Nanobody mutants against ferrous iron transport protein A

The target was ferrous iron transport protein A from Eubacteriales.

Target sequence: MKENLHATKKANALCDLKKGQFGCVNGLDSSEGMNRRLQDIGLIEGTTVECVQLSPGGELAAYLVRGAVMALRTEDAAKVYINKM

Starting nanobody, numbered sequentially along the chain: DVQLVESGGGLVQPGGSLRLSCAASGRTFSTSAMGWFRQAPGKAREFVVAITSDDFAFDAVSLEGRFTISRDNAKNTVYLQINSLRPEDTAVYYCASVSDDGPFIPFRPGSIDYWGQGTLVTVSS

Backbone model:
């Protein structure tokens, strides 16, 4: 669809992980303030993240980040770029 | 001003089951995420399971699904069902509450708004 998604290789975001899958953070695309908050909880480049659970409706998911579990909305997780592992 | 009071702890045998309760006082229960942590002797308090205000539940992966959380908003109460109990589950179990209105809900001790006093679960053979 969007051929520019450089897409061709770094298309995956945190919200693309299914339960039990791992990713390595490689960028954030939220507002400056939100990026700061996400980094403060450990979502920084090079960090491994595991998807622990997906909500049935797909609006939330739980992730393990540096030993802590947190829930994120899908719209926010979509702005956390990862390399799948 | 929120108070959380846990109950249901006790002595159980390996392989048994136990249900813990956490009664919350206050009107913010329905807009809070609730969770359970536990602390074994000599160890840090660790995350067990949580449930959001809209009933999305998740647990620590290492617990192999043996821990199930549920909430009853009419009674301002959250429950923890523990199955297939093992000696390593021996710990003080703490109810925790955190606001569920931000962009993310972190379940780490430093992010928790309110703690209960804890209830002891002892698993012995």
């Amino acid at each position: 669809m969007k051929e520019n998604l450089h897409a061709t290789k770094k298309a995956n975001a945190l919200c693309d992980l299914k339960k039990g899958q791992f990713g390595c953070v490689n960028g954030l695309d939220s507002s400056e303030g939100m990026n700061r908050r996400l980094q403060d909880i450990g979502l920084i480049e090079g960090t491994t993240v595991e998807c622990v659970q997906l909500s049935p409706g797909g609006e939330l998911a739980a992730y393990l980040v540096r030993g802590a579990v947190m829930a994120l909305r899908t719209e926010d997780a979509a702005k956390v770029y990862i390399n799948k592992m | 001003d929120v108070q959380l009071v846990e109950s249901g702890g006790g002595l159980v045998q390996p392989g048994g089951s136990l249900r813990l309760s956490c009664a919350a006082s206050g009107r913010t229960f329905s807009t809070s995420a609730m969770g359970w942590f536990r602390q074994a002797p000599g160890k840090a308090r660790e995350f067990v399971v949580a449930i959001t205000s809209d009933d999305f539940a998740f647990d620590a992966v290492s617990l192999e699904g043996r821990f199930t959380i549920s909430r009853d908003n009419a009674k301002n109460t959250v429950y923890l069902q523990i199955n297939s109990l093992r000696p390593e589950d021996t710990a003080v179990y703490y109810c925790a509450s955190v606001s569920d209105d931000g962009p993310f809900i972190p379940f780490r001790p430093g992010s928790i708004d309110y703690w209960g006093q804890g209830t002891l679960v002892t698993v012995s053979s």

All structures and binding effects described here were computed, and none was measured.

1. The first mutant had glutamate in place of Asp54 in CDR2 and valine in place of Pro106 in CDR3. The aspartate had sat near the target's like-charged Glu59, while the proline only grazed its Val69 and Met70. The mutant was predicted to gain affinity and became the incumbent, the design to beat. Glu54 formed a salt bridge with target Arg73, and Val106 settled against target Ile41 and Met70. Longer reach and better hydrophobic contact were both plausible causes, and they could not be separated.

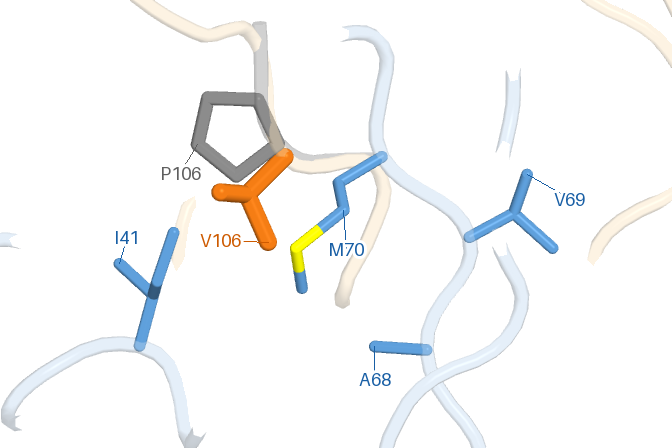
Valine in place of Pro106, with the old side chain gray, the new one orange, and target Ile41, Ala68, Val69 and Met70 blue. Only one of the repeated predictions is pictured each time, with dashes for its possible hydrogen bonds; the discussion ignores those that don't recur across predictions.

2. Valine in place of Ile105 was paired with tyrosine in place of Val106. Ile105 had made a backbone hydrogen bond with target Ala71, and Val106 had touched Ile41 and Met70. With both adopted, the target was expected to be held about equally tightly, so the incumbent stayed. Val105 kept the bond and added contact with Ala71. Tyr106 spread onto target Ala68 and Val69 and bonded to the Val65 backbone, while the binder's Arg108 switched its backbone partner from Ile41 to Arg66. The broader contact brought no evident net benefit.

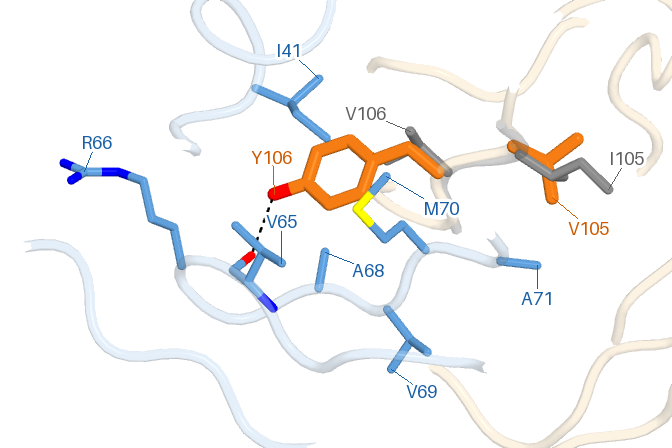
Tyrosine in place of Val106 and valine in place of Ile105, with target Ile41, Val65, Arg66 and Ala68 to Ala71.

3. Next came histidine in place of Pro103, a CDR3 residue that had rested against target Met34 and Arg37. In the model the binder now bound more readily, and this mutant became the incumbent. His103 kept the Met34 contact, lay against and hydrogen-bonded to target Asp76, and paired backbone to backbone with Arg73. The binder's Asp101 also gained a salt bridge to Arg37. Histidine has hydrogen-bond donors that proline lacks, which probably suited this charged patch.

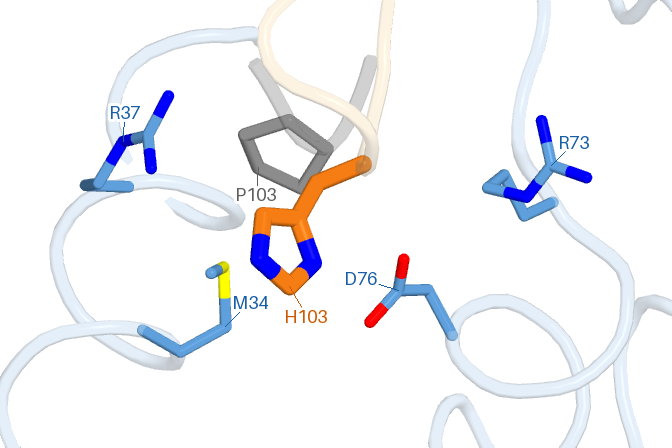
Histidine in place of Pro103, with target Met34, Arg37, Arg73 and Asp76.

4. This mutant carried proline in place of Ala57, which had only brushed target Gln53 from CDR2. The substitution yielded a binder predicted to grip less firmly than the incumbent, and it was dropped. Pro57 gained a backbone hydrogen bond to Gln53, so the contacts did not explain the loss. The rigid ring may have strained the loop.

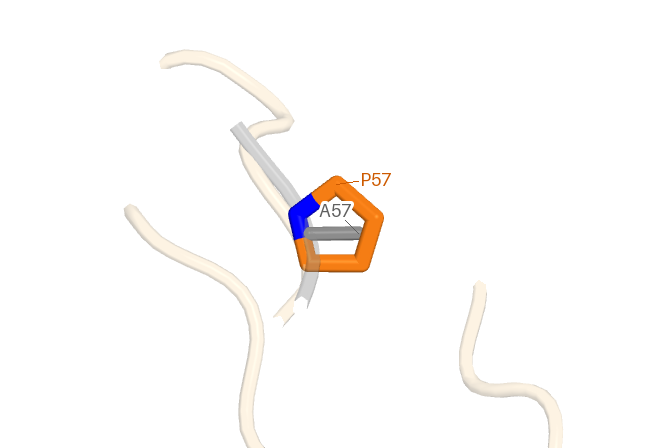
Proline in place of Ala57, with no target residue close enough to draw.

5. Tyrosine in place of Ser32, in CDR1, was combined with valine in place of Ile105. The serine had made no lasting contact, and the isoleucine had its backbone bond to target Ala71. The mutant was predicted to keep roughly the incumbent's affinity and was not retained. Tyr32 found no partner, and Val105 again preserved the bond and touched Ala71. Small gains and losses at neighboring residues apparently evened out.

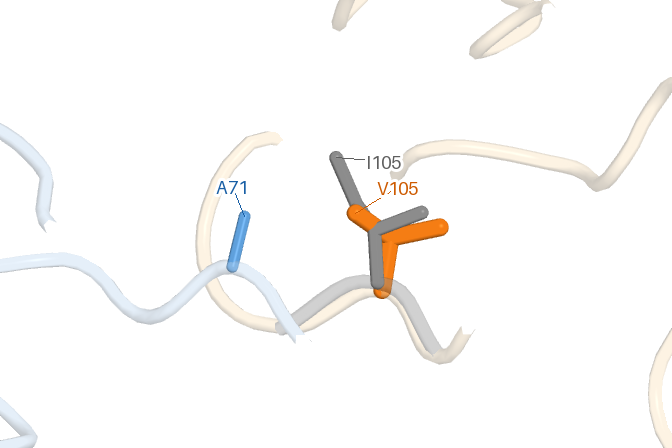
Valine in place of Ile105, with target Ala71.

6. Methionine went in place of Phe107, whose backbone had been hydrogen-bonded to that of target Val69. The computed hold on the target was about as tight as before, and the incumbent stood. Met107 made the same bond, suggesting that the main chain mattered more here than the aromatic ring.

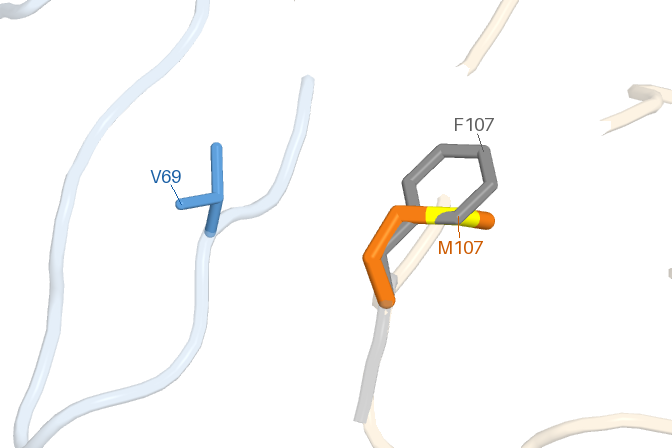
Methionine in place of Phe107, with target Val69.

7. Glycine was put in place of Phe56, whose ring had lain across target Gln53, Leu54, Ser55, Leu60, Ala61 and Ala62. The binder was now predicted to bind far less readily, and the substitution was discarded. Gly56 held none of those contacts, and the binder's Val106 also lost Met70. The ring had probably anchored CDR2 by burying this largely uncharged surface.

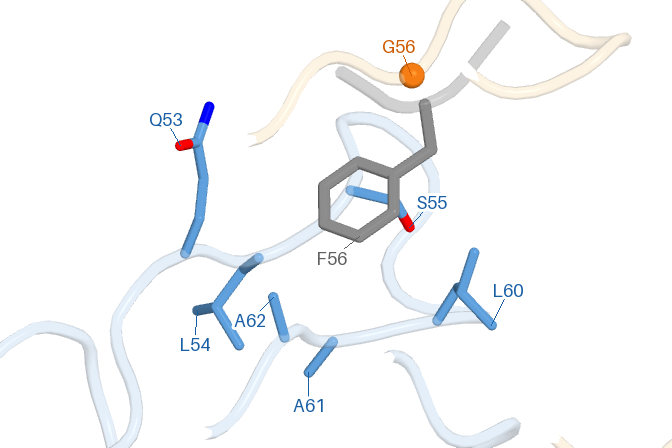
Glycine in place of Phe56, with target Gln53 to Ser55 and Leu60 to Ala62.

8. Serine was tried in place of Thr28, a CDR1 residue with no persistent target contact. This gave a binder whose modelled grip was about as firm as the incumbent's, and it was not carried forward. Ser28 also stayed clear of the target, as one would expect of a conservative exchange outside the interface.

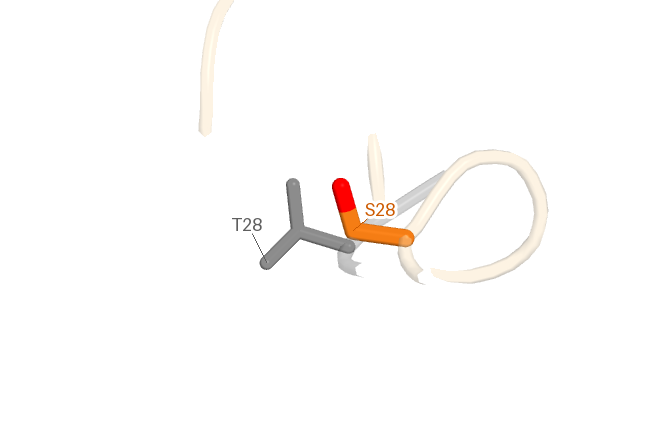
Serine in place of Thr28, with no target residue close enough to draw.

9. Tyrosine was introduced in place of Ser99, which lay early in CDR3 and did not engage the target. The mutant was predicted to lose affinity and was set aside. Tyr99 made no stable contact either, leaving no direct explanation. Its bulk may have disturbed the shape of the loop.

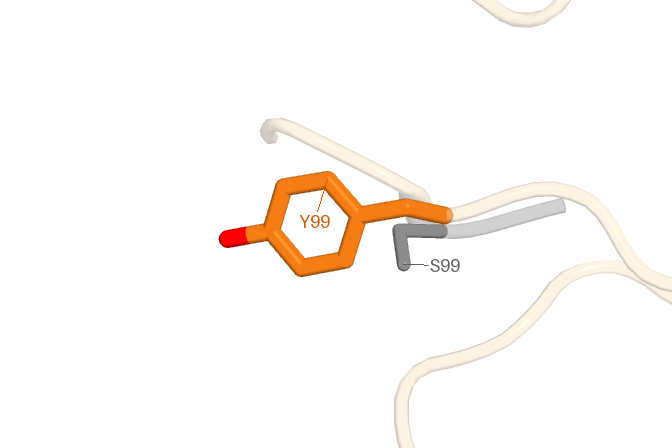
Tyrosine in place of Ser99, with no target residue close enough to draw.

10. Here glycine stood in place of Phe104, which had nestled among Arg37, Leu38 and Ile41 on a target helix and Leu72 on a strand. With this substitution the target was expected to be held far more weakly, so the incumbent remained. Gly104 merely skimmed target Ala71 and Leu72, presumably leaving a hydrophobic pocket unfilled.

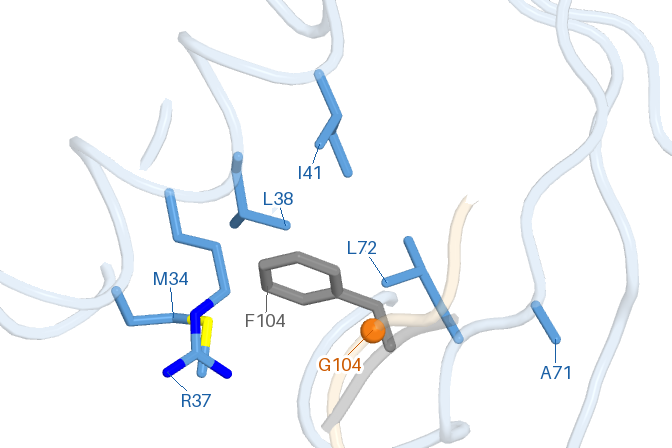
Glycine in place of Phe104, with target Met34, Arg37, Leu38, Ile41, Ala71 and Leu72.

11. Threonine in place of Phe56 came with phenylalanine in place of Arg108. Phe56 had covered the target from Gln53 to Ser55 and Leu60 to Ala62, while Arg108 had touched Ala68 and bonded to the Ile41 backbone. In the model the binder now bound much less readily, and the pair was rejected. Thr56 reached only Ser55 and Leu60, and Phe108 kept Ala68 but lost the bond. The binder's Phe58 also shifted off Val69 toward Leu60 and Ala61. Losing the ring at 56 fitted the glycine result, although either substitution could have contributed.

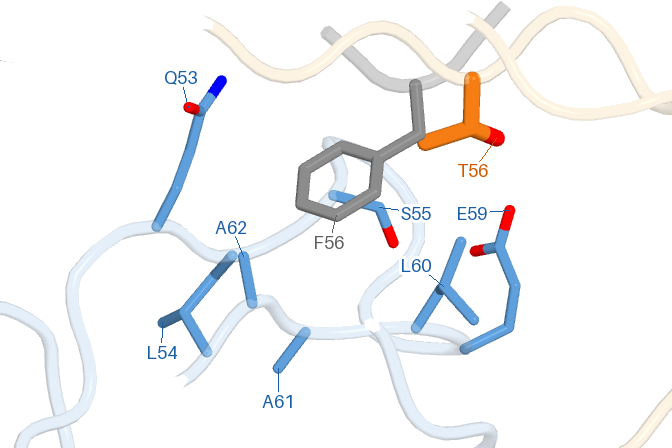
Threonine in place of Phe56, with target Gln53 to Ser55 and Glu59 to Ala62.

12. This mutant had tyrosine in place of Phe56 and asparagine in place of Phe104, the rings that had occupied the target's Leu54–Leu60 surface and Leu38–Ile41 pocket, respectively. The result was a binder predicted to grip far less firmly, and neither substitution was kept. Tyr56 bonded to the backbone of target Leu54 and Ser55 and touched Pro56, but left Leu60 to Ala62. Asn104 retained only Leu72, and the binder's His103 lost its backbone bond to Arg73. Both sites had shed hydrophobic contact, so the hydroxyl alone could not be blamed.

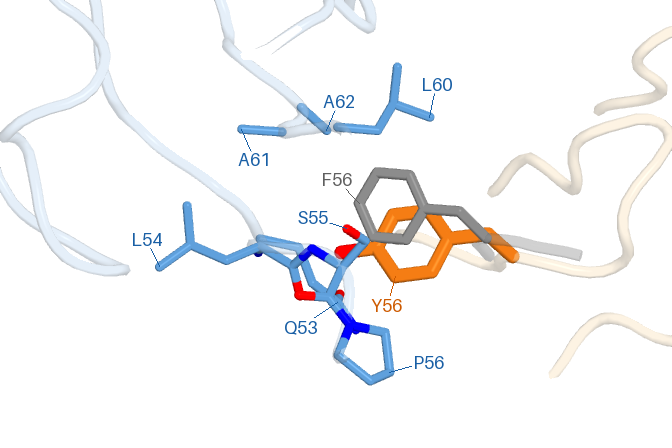
Tyrosine in place of Phe56, with target Gln53 to Pro56 and Leu60 to Ala62.

13. Asparagine in place of Phe104 was then tested alone, removing the ring that had met target Arg37, Leu38, Ile41 and Leu72. The mutant was predicted to lose a great deal of affinity and was discarded. Asn104 made only glancing contacts, probably because a small polar amide was a poor match for the greasy pocket. It could have sufficed to sink the preceding mutant, which left Tyr56 unresolved.

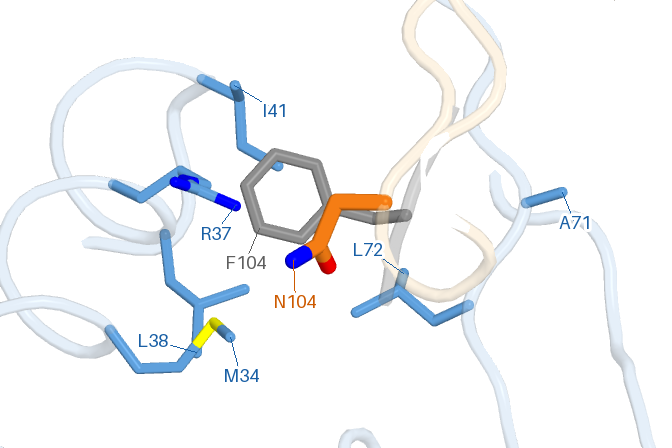
Asparagine in place of Phe104, with target Met34, Arg37, Leu38, Ile41, Ala71 and Leu72.

14. Methionine in place of Glu54 accompanied leucine in place of Phe58. The glutamate had paired with target Arg73 while lying near Glu59, and the ring had touched Gln53, Ala62, Val69 and Ala71. With both adopted, the computed hold was weaker, so the incumbent stayed. Met54 found no regular partner, and Leu58 kept only Ala62. New backbone bonds from binder residues 57 and 59 to Gln53 apparently did not make up for the lost salt bridge, the smaller side chain, or both.

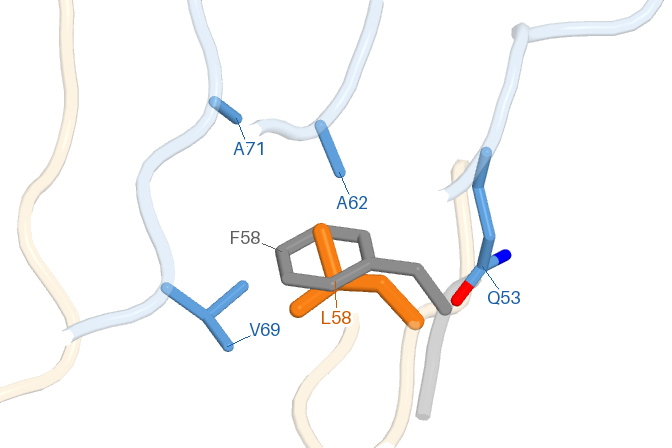
Leucine in place of Phe58, with target Gln53, Ala62, Val69 and Ala71.

15. Proline was put in place of Phe104, the occupant of the pocket formed by target Arg37, Leu38, Ile41 and Leu72. The binder was predicted to bind much as before, and the incumbent was retained. Pro104 touched the same residues, although the binder's His103 rearranged against Arg73 and Asp101 lost its salt bridge. Taken with glycine and asparagine, this suggested that the pocket needed nonpolar contact, which did not have to be aromatic.

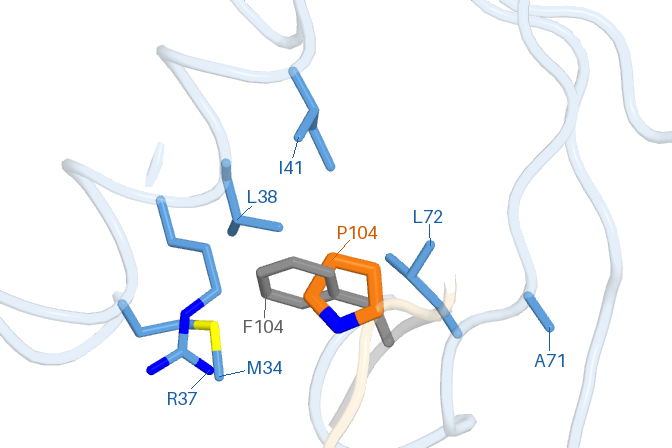
Proline in place of Phe104, with target Met34, Arg37, Leu38, Ile41, Ala71 and Leu72.

16. Phenylalanine went in place of Ile105, which had been bonded through its backbone to target Ala71. This yielded a binder with an expected grip about as firm as the incumbent's, and it was not adopted. The bond survived, as it had with valine, so the position seemed to work mainly through its main chain.

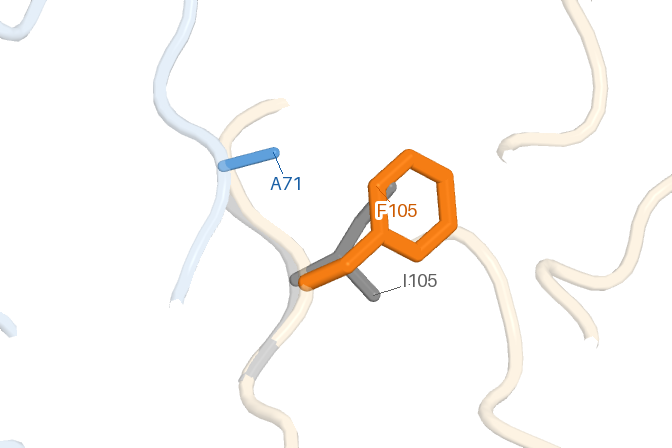
Phenylalanine in place of Ile105, with target Ala71.

17. Threonine in place of Asp101 was combined with leucine in place of Gly102. The aspartate had formed a salt bridge with target Arg37, and the glycine had lightly touched Arg73 and Asp76. The mutant was predicted to lose much affinity and was rejected. Thr101 no longer engaged the target, while Leu102 gained a backbone bond to Arg73. The Pro104 mutant had tolerated losing the same salt bridge, so the loss of glycine's flexibility may have mattered too, but neither substitution was tested alone.

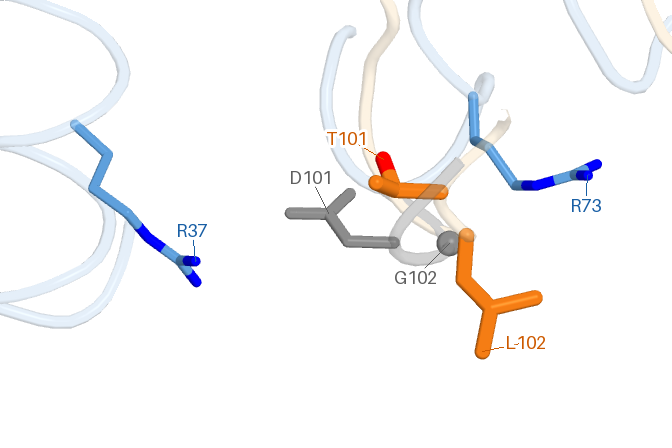
Leucine in place of Gly102 and threonine in place of Asp101, with target Arg37 and Arg73.

The best design was the third mutant, which differed from the start by Glu54, His103 and Val106. It was predicted to bind far better than the starting nanobody, with a confidently modelled interface.

Final sequence: DVQLVESGGGLVQPGGSLRLSCAASGRTFSTSAMGWFRQAPGKAREFVVAITSEDFAFDAVSLEGRFTISRDNAKNTVYLQINSLRPEDTAVYYCASVSDDGHFIVFRPGSIDYWGQGTLVTVSS

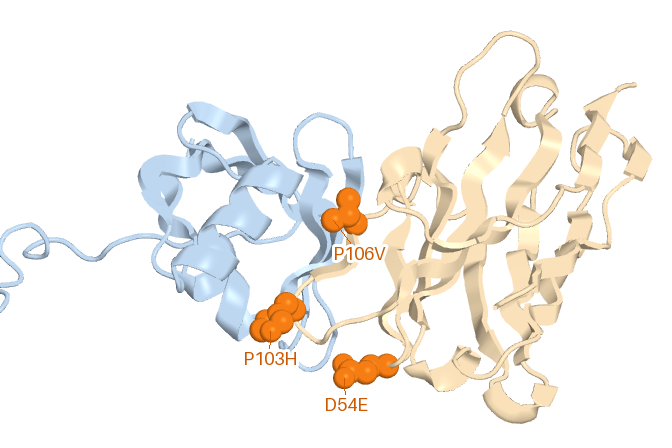
The final complex, with the target pale blue, the binder pale orange and the side chains that differ from the start as orange spheres.

The predictions favored a binder with two hydrophobic anchors: Phe56 on the target surface around Leu54 and Leu60, and phenylalanine or proline at 104 in the pocket lined by Leu38, Ile41 and Leu72. Between them, binder residues 105 and 107 paired with the backbone of the target's Val69–Ala71 strand and tolerated the nonpolar replacements tried. Histidine was preferred to proline at 103, where it could donate hydrogen bonds beside target Arg73 and Asp76.

On less direct evidence, the models also favored acidic binder residues at 54 and 101 facing target Arg73 and Arg37, an aromatic ring at 58, glycine at 102, a hydrophobic side chain at 106 against Ile41 and Met70, and Arg108 reaching the Ile41 backbone. They argued most strongly against glycine at either anchor and asparagine at 104, and also against proline at 57 and tyrosine at 99.